# Shaping an antibody against a tRNA sulfurtransferase

The target, from a tRNA sulfurtransferase of unclassified Porticoccaceae: MASIETITQPQAEDIILDIRHPDETEQRPLIWTGNKIICLPFFQIVKHVNELDRRQSYLLYCEKGIMSRLHADSMQKSGFEKIAVFIPLP

The starting antibody Fv: VH: QVQLVQSGAEVKKPGSSVKVSCKASGGTSSIYAISWVRQAPGQGLEWMGGIIPTIDTTNYAQKFQGRVTITADESTSTAYMELSSLRSEDTAVYYCARADLLLGPWTPDVWGQGTTVTVSS VL: QSVLTQPPSVSEAPRQRVTISCSGSSSYMRRGYVNWYQQLPGKAPKLLIYYNNQRPSGVSDRFSGSKSGTSASLAISGLQSEDEADYYCAASEFDSFEAVFGGGTQLTVL

Folding the sequences together gives this model.
Amino acid sequence: MASIETITQPQAEDIILDIRHPDETEQRPLIWTGNKIICLPFFQIVKHVNELDRRQSYLLYCEKGIMSRLHADSMQKSGFEKIAVFIPLP
Amino acid sequence: QVQLVQSGAEVKKPGSSVKVSCKASGGTSSIYAISWVRQAPGQGLEWMGGIIPTIDTTNYAQKFQGRVTITADESTSTAYMELSSLRSEDTAVYYCARADLLLGPWTPDVWGQGTTVTVSS
Amino acid sequence: QSVLTQPPSVSEAPRQRVTISCSGSSSYMRRGYVNWYQQLPGKAPKLLIYYNNQRPSGVSDRFSGSKSGTSASLAISGLQSEDEADYYCAASEFDSFEAVFGGGTQLTVL
């Protein structure tokens, strides 16, 4: 059983998946530079996850990390090789 | 298609503890949350806490912090709620409720039948 | 002293429309979503409306929900005697599995 890591400092090749609801992203945009950011709301992940490259490094982002950890765990079990939760430092 | 079956009614004395079980049956997602909600006689619904078993995350309402413990045994598809230091005002029907977290926002849509707990001296 | 405020009771005649309000602090209403539950006497709650205005499969289109600003509403059209029940709003934040419930509204169909 592999635990999902929490990352505060992404590597350059990491892609950030912002899995928040669109209402959250509109009200509180994620301000982050240096990484590609893809918006994929949590309620759409199951439908679209097969469109993602399972060998690519993904960091899942939400404001408290609960939904991110849940979905990162599910994606890891589905064969995503490099997956973690992104919680930027204050 | 998921059904939740709870343990039977209990009569308890003040100061004791009660542990209510909630067993899931039928086709289920591997990713879900179980919440516990109670309802005192003639009163409304009150969220007590919940668990997401796959990431071992629990959360408790502030009112119940220190008295409630929620656990899950995934091998038996059963969640448990234990409430300690019982008082007469803990007399209520205790419900478990389940939400499938992969398919939408957290919204419990499957409820157990309820477990009546009576606290009397 | 519920975080979400509902009228204690509402009543309306058969075949008419009734609206049940739900209001709360701006945090729950601005950062989250509202679900509605029906509770028939002696029964467990049943989900009627989720995510402000969505109906689960099997719920009549006589039930509708809306949310605007700091308030939400459940509307029931074509009232029937079997609609007599208690109705609860519940609010949740998106990155959370906790909920707060309103105090409930008793609907009487006269």
């Amino acid at each position: 059983m592999a635990s999902i890591e929490t990352i505060t400092q992404p590597q350059a090749e990491d892609i950030i998946l912002d899995i928040r609801h669109p209402d959250e992203t509109e009200q509180r945009p994620l301000i982050w530079t240096g990484n590609k950011i893809i918006c994929l709301p949590f309620f759409q992940i199951v439908k679209h996850v097969n469109e993602l490259d399972r060998r690519q490094s993904y960091l899942l982002y939400c404001e408290k990390g609960i939904m991110s950890r849940l979905h990162a765990d599910s994606m890891q079990k589905s064969g995503f090789e490099k997956i973690a939760v992104f919680i930027p430092l204050p | 298609q998921v059904q939740l079956v709870q343990s039977g009614a209990e009569v308890k004395k003040p100061g004791s503890s009660v542990k209510v079980s909630c067993k899931a049956s039928g086709g289920t997602s591997s990713i879900y949350a179980i919440s516990w909600v109670r309802q005192a006689p003639g009163q409304g619904l009150e969220w007590m806490g919940g668990i997401i078993p796959t990431i071992d995350t629990t959360n408790y309402a502030q009112k119940f912090q220190g008295r409630v413990t929620i656990t899950a045994d995934e091998s038996t598809s059963t969640a448990y709620m234990e409430l300690s230091s019982l008082r007469s005002e803990d007399t209520a029907v205790y419900y478990c409720a389940r939400a499938d977290l992969l398919l939408g926002p957290w919204t419990p849509d499957v409820w157990g039948q309820g477990t009546t707990v009576t606290v009397s001296s | 002293q519920s975080v979400l405020t509902q009228p204690p009771s509402v009543s309306e005649a058969p075949r008419q429309r009734v609206t049940i309000s739900c209001s709360g602090s701006s945090s729950y209403m601005r950062r989250g979503y509202v679900n509605w539950y029906q509770q028939l006497p002696g029964k467990a709650p049943k989900l009627l409306i989720y995510y402000n205005n969505q109906r689960p499969s099997g719920v009549s289109d006589r039930f509708s929900g809306s949310k605007s600003g700091t308030s939400a509403s459940l509307a029931i059209s074509g009232l029937q005697s079997e609609d007599e029940a208690d109705y609860y709003c519940a609010a949740s934040e998106f990155d959370s599995f906790e909920a707060v419930f309103g105090g409930g509204t008793q609907l009487t169909v006269l």

The site combines a loop, Cys62 to Gly65, with the following helix, which carries Ile66, Met67, Leu70 and His71. Beside them lie Phe42, Phe43, Val46 and a polar stretch from His21 to Arg28. Antibody residues carry H: or L: for the heavy or light chain and are numbered sequentially along each; unprefixed residues are the target's. All structures and outcomes here are computed, and none is a laboratory measurement.

## 1. What happens with H:Ile55 to Asn and L:Tyr51 to Asn?

H:Ile55 rests on Leu70, and L:Tyr51 on His21. The pair underperforms the starting design in silico. H:Asn55 only grazes Leu70, L:Asn51 has no lasting contact, and the salt bridge from L:Glu93 to Lys64 disappears. Small polar amides probably cover these surfaces poorly.

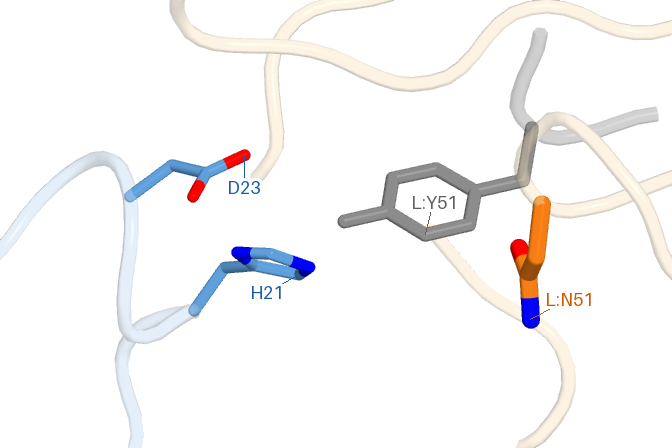
L:Tyr51 to Asn near His21 and Asp23, with the old side chain gray, the new one orange and target residues blue. Dashes in these pictures mark polar contacts in a single prediction; the text goes by what most predictions agree on, which may be fewer bonds.

## 2. What does H:Pro105 to Ser do?

This CDR-H3 proline has no steady partner on the target. The mutation is expected to hurt. The model cannot place the variant with confidence, perhaps because proline's ring was restraining the loop.

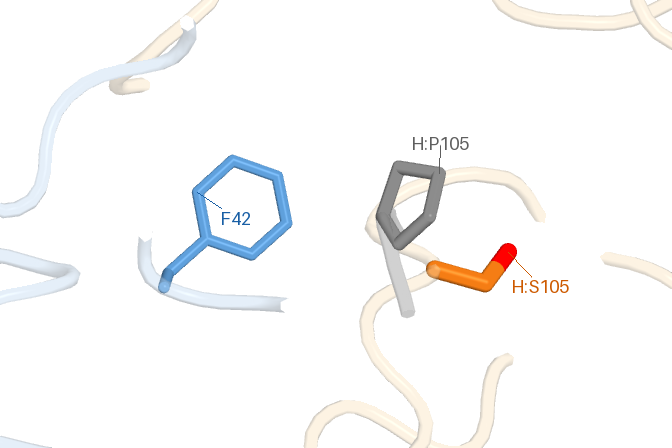
H:Pro105 to Ser, shown with Phe42.

## 3. How do H:Asp100 to Asn and H:Gly104 to Met fare?

H:Asp100 makes no stable contact, while H:Gly104 brushes Phe42. The variant comes out ahead in the prediction and becomes the current lead. Neither new residue settles on the target, and L:Phe94 leaves Phe42, so contacts do not explain the gain.

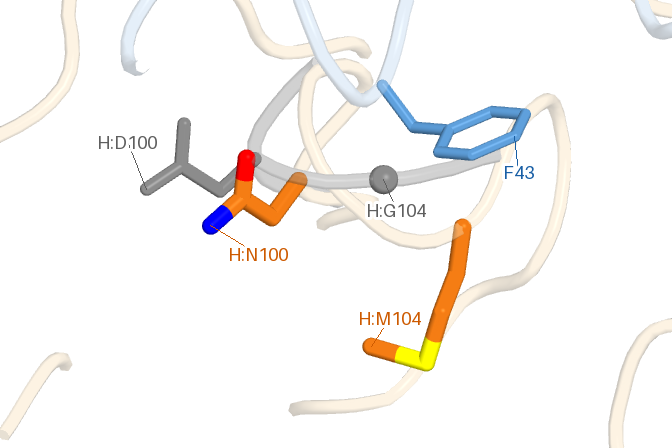
H:Gly104 to Met and H:Asp100 to Asn, shown with Phe43.

## 4. What about H:Leu101 to Ile?

H:Leu101 lies against Leu70. Its isomer comes out behind the current lead in the prediction. Isoleucine still meets Leu70, but neighboring H:Leu102 loses Val46. Branching closer to the backbone may shift the loop.

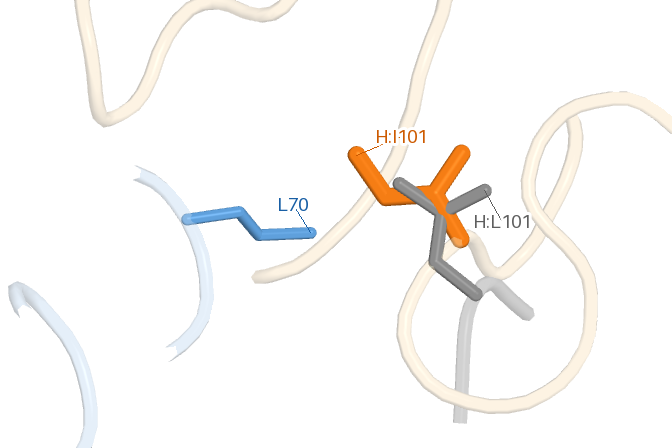
H:Leu101 to Ile beside Leu70.

## 5. What follows from H:Met104 to Gly and H:Trp106 to Ser?

H:Met104 has no regular partner, whereas H:Trp106 covers Ile66 and Met67. This step outperforms the current lead in silico and replaces it, keeping H:Asn100.

The restored glycine skims Met67, and the serine holds no contact. Elsewhere, H:Leu101 gains His71, L:Tyr51 gains Phe42 and L:Asp95 hydrogen-bonds to the Glu63 backbone, although H:Pro105 leaves Phe42 and L:Arg31 stops packing on Arg28. Less bulk may let the surrounding residues seat better.

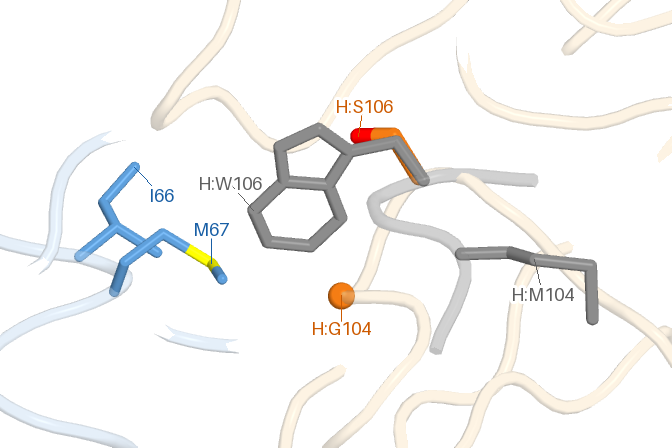
H:Trp106 to Ser and H:Met104 to Gly, with Ile66 and Met67.

## 6. How do H:Leu101 to Lys and H:Leu103 to Glu compare?

H:Leu101 now spans Leu70 and His71; H:Leu103 has no consistent contact. Together the mutations are expected to hurt. Lysine gives up both partners for a hydrogen bond and packing with Ser74, and glutamate finds nothing. The polar bond probably cannot repay the lost hydrophobic packing.

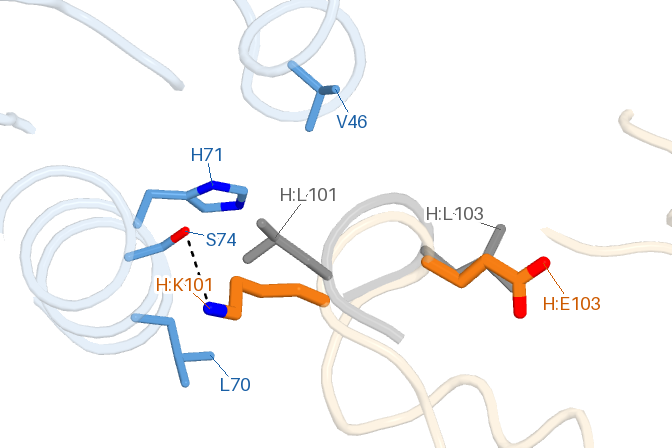
H:Leu101 to Lys and H:Leu103 to Glu, with Val46, Leu70, His71 and Ser74.

## 7. What comes of L:Arg31 to Lys and L:Phe94 to Pro?

L:Arg31 sits near the like-charged Arg28, and L:Phe94 lies across His21, Asp23 and Glu24. In silico, the variant underperforms. Lysine makes no steady contact, and proline merely brushes Met67. Losing the broad aromatic face is a likely cost, though the mutations are not separated.

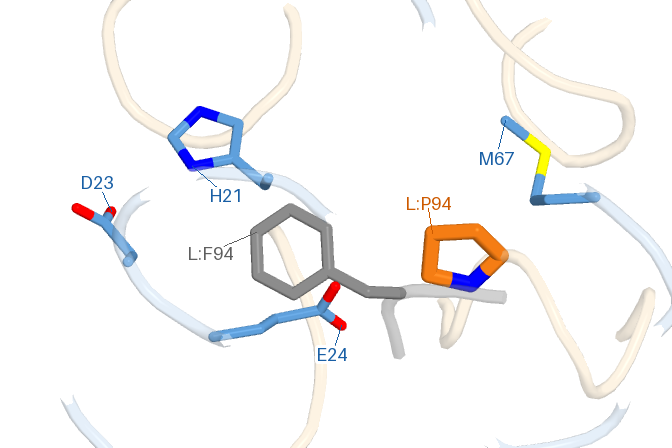
L:Phe94 to Pro, with His21, Asp23, Glu24 and Met67.

## 8. What happens with H:Gly104 to Asp and L:Asp95 to Ile?

H:Gly104 is just within reach of Met67. L:Asp95 nestles against Cys62, Lys64, Ile66 and Met67, hydrogen-bonding to the backbone from Glu63 through Met67. The prediction puts this pair far behind, with no reliable binding position. Backbone NH groups at the start of a helix suit a carboxylate, and isoleucine's side chain cannot accept their hydrogen bonds. The new charge on the heavy chain may also contribute.

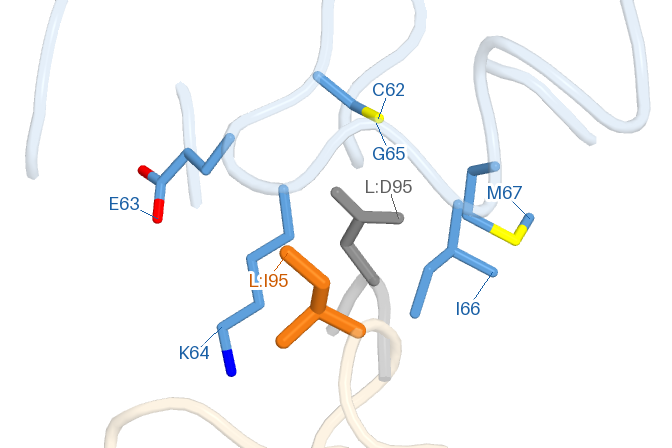
L:Asp95 to Ile, with the variant laid onto the earlier design's pose beside Cys62 through Met67.

## 9. What do H:Thr54 to Tyr and H:Leu102 to Phe bring?

H:Thr54 lightly touches Leu70, Asp73 and Lys77, while H:Leu102 leans on Val46. The result comes out behind in the prediction. Yet tyrosine packs and hydrogen-bonds with Asp73, phenylalanine adds His71 to Val46, and L:Asn52 bonds to Asp23. These added contacts leave the decline unexplained.

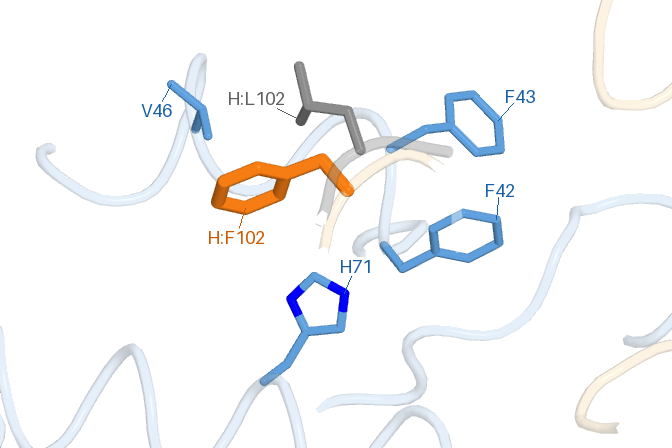
H:Leu102 to Phe, with Phe42, Phe43, Val46 and His71.

## 10. How do H:Ile55 to Tyr and L:Asp95 to Ala fare?

H:Ile55 lies on Arg69 and Leu70, and L:Asp95 holds the backbone from Glu63 to Met67. This combination is expected to hurt badly. The model again finds no convincing arrangement. Alanine cannot replace the carboxylate's hydrogen bonds, and tyrosine may also crowd the helix.

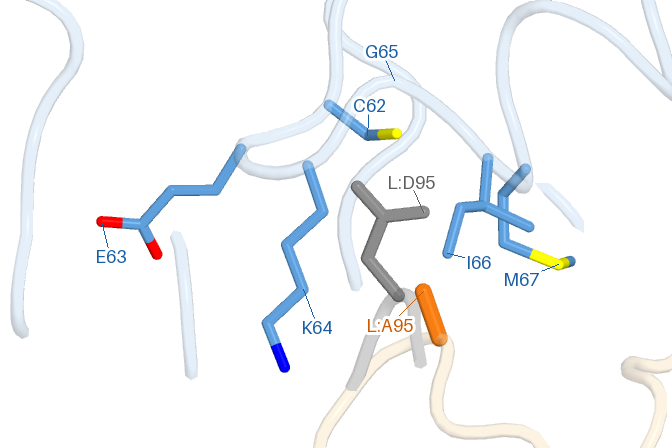
L:Asp95 to Ala, shown with Cys62 through Met67.

## 11. What about H:Pro105 to Val and H:Ser106 to Trp?

In the current lead, H:Pro105 contacts Met67 and Leu70, while H:Ser106 has no fixed partner. The pair underperforms in silico. Valine keeps only Met67, tryptophan gains no stable contact, and H:Leu101 loses His71. As in step 2, the loop may depend on proline's shape, though the returning bulk could matter too.

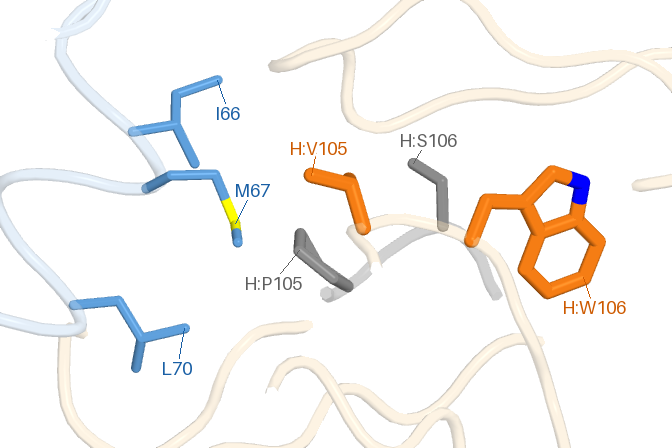
H:Pro105 to Val and H:Ser106 to Trp, with Ile66, Met67 and Leu70.

## 12. What follows from H:Gly104 to Glu and L:Asp95 to Asn?

The glycine grazes Met67, and the aspartate bonds to the backbone from Glu63 to Met67. The variant falls far behind in the prediction. The antibody shifts: glutamate meets Phe43, H:Leu102 moves from Val46 to Ser74, and asparagine keeps only packing on Met67. Since asparagine is about aspartate's size, the charge may be what this backbone needs, although glutamate could also drive the shift.

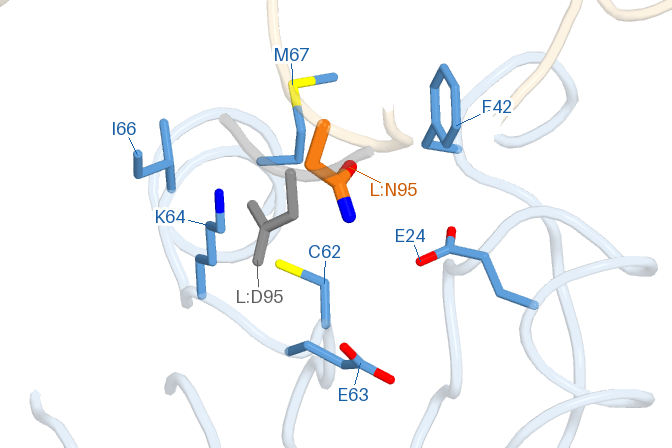
L:Asp95 to Asn, with Glu24, Phe42, Cys62, Glu63, Lys64, Ile66 and Met67.

## 13. What do L:Arg30 to Tyr and L:Arg31 to Ile do?

L:Arg30 skims Gln27, and L:Arg31 is close to Arg28. The predicted outcome is about level, so the current lead stays. Tyrosine brushes Gln27, and isoleucine brushes Gln27 and Arg28. The like-charge pairing was probably cheap at this loosely held edge.

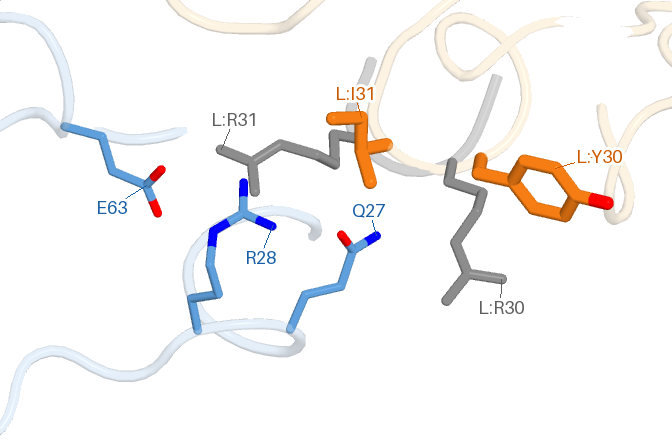
L:Arg31 to Ile and L:Arg30 to Tyr, with Gln27, Arg28 and Glu63.

## 14. How do H:Ile55 to Val and L:Tyr51 to Val compare?

H:Ile55 covers Arg69 and Leu70, while L:Tyr51 meets Phe42. These mutations are expected to hurt. L:Val51 touches Phe42 and Phe43, but H:Val55 loses hold of the helix and L:Asp95 stops packing on Met67. Together with step 1, this suggests that heavy-chain position 55 needs isoleucine's hydrophobic reach, though L:Tyr51 changes both times.

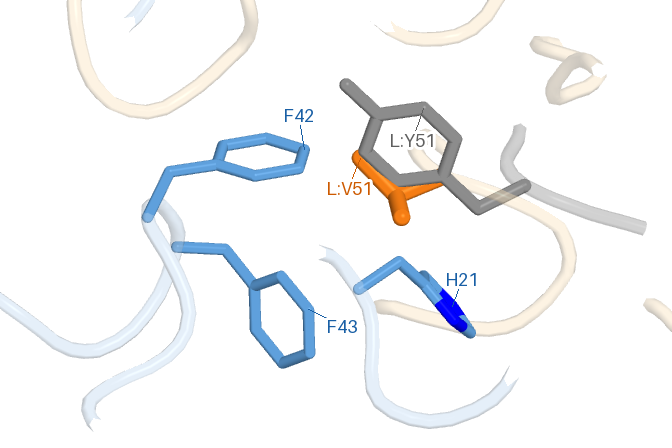
L:Tyr51 to Val, with His21, Phe42 and Phe43.

## 15. What comes of L:Arg31 to Phe and L:Ser96 to Ile?

L:Arg31 neighbors Arg28, and L:Ser96 just reaches Ile66. In silico the pair roughly ties with the current lead and is not kept. Phenylalanine rests on Arg28, isoleucine on Lys64, and the L:Arg30 backbone bonds to Gln27. Contacts with such flexible polar side chains may be worth little.

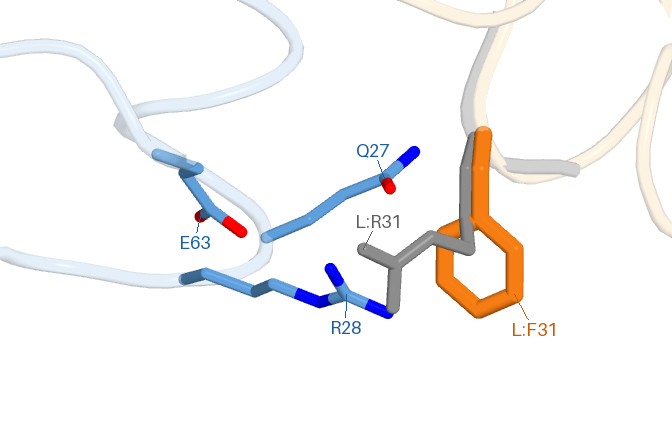
L:Arg31 to Phe, with Gln27, Arg28 and Glu63.

## 16. What happens with H:Ile52 to Leu?

H:Ile52, in CDR-H2, presses on Leu70. The mutation is expected to help, and the variant becomes the current lead. Leucine has the same partner, so the gain probably reflects fit, with its branch farther from the backbone.

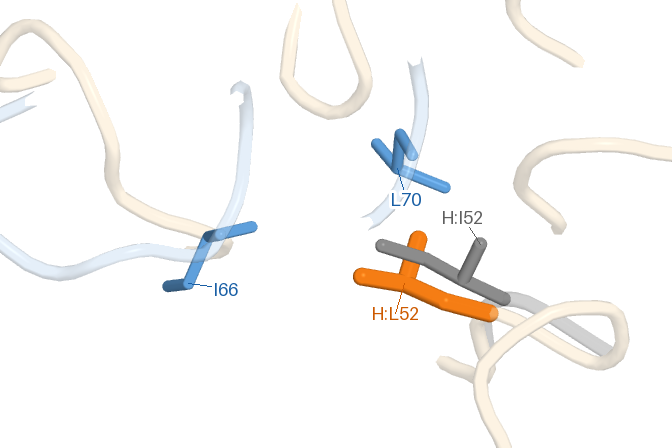
H:Ile52 to Leu, with Ile66 and Leu70.

## 17. What happens with H:Leu52 to Val?

H:Leu52 presses on Leu70. Valine underperforms by a wide margin in silico. It still touches Leu70, but being shorter and branched near the backbone, it may fill the space less well than either leucine or isoleucine.

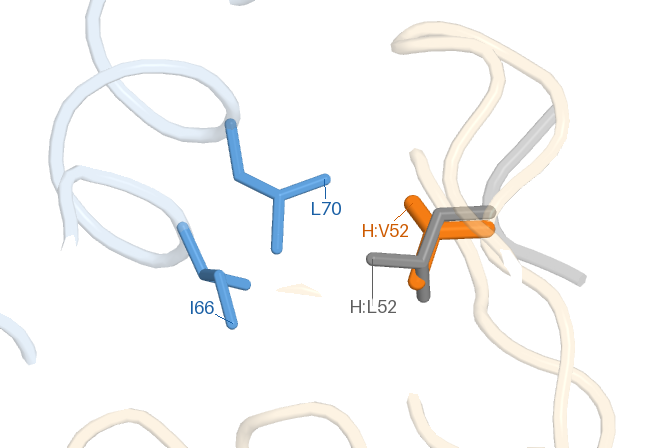
H:Leu52 to Val, with Ile66 and Leu70.

## What does this target want from a binder?

The best design comes from step 16 and carries H:Ile52 to Leu, H:Asp100 to Asn and H:Trp106 to Ser. It comes out far ahead of the start in the prediction, with moderate confidence in its interface.

Its sequence: VH: QVQLVQSGAEVKKPGSSVKVSCKASGGTSSIYAISWVRQAPGQGLEWMGGILPTIDTTNYAQKFQGRVTITADESTSTAYMELSSLRSEDTAVYYCARANLLLGPSTPDVWGQGTTVTVSS VL: QSVLTQPPSVSEAPRQRVTISCSGSSSYMRRGYVNWYQQLPGKAPKLLIYYNNQRPSGVSDRFSGSKSGTSASLAISGLQSEDEADYYCAASEFDSFEAVFGGGTQLTVL

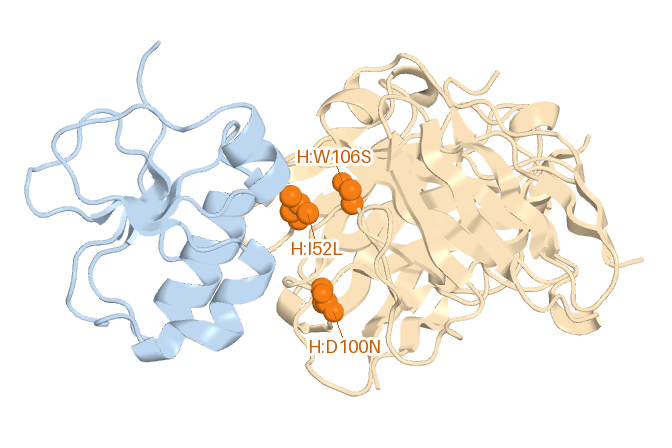
The whole final complex, with the target pale blue, the binder pale orange and side chains that differ from the start as orange spheres.

The predictions favor aliphatic side chains of the right shape around Leu70: H:Leu52, H:Ile55 and H:Leu101, with H:Pro105 alongside and H:Leu102 on Val46. They also favor L:Asp95 against the backbone from Glu63 to Met67. Every variant lacking it fares far worse, though each carries a second mutation. L:Glu93 pairs with Lys64, while the aromatic L:Tyr51 and L:Phe94 cover the region around His21.

Small residues at heavy-chain positions 104 and 106 are favored together, and the edge near Gln27 and Arg28 tolerates change without predicted gain. The modelled results argue against removing the L:Asp95 carboxylate, replacing H:Pro105, shortening or adding polarity to the side chains on Leu70, and adding bulk merely to make more contacts.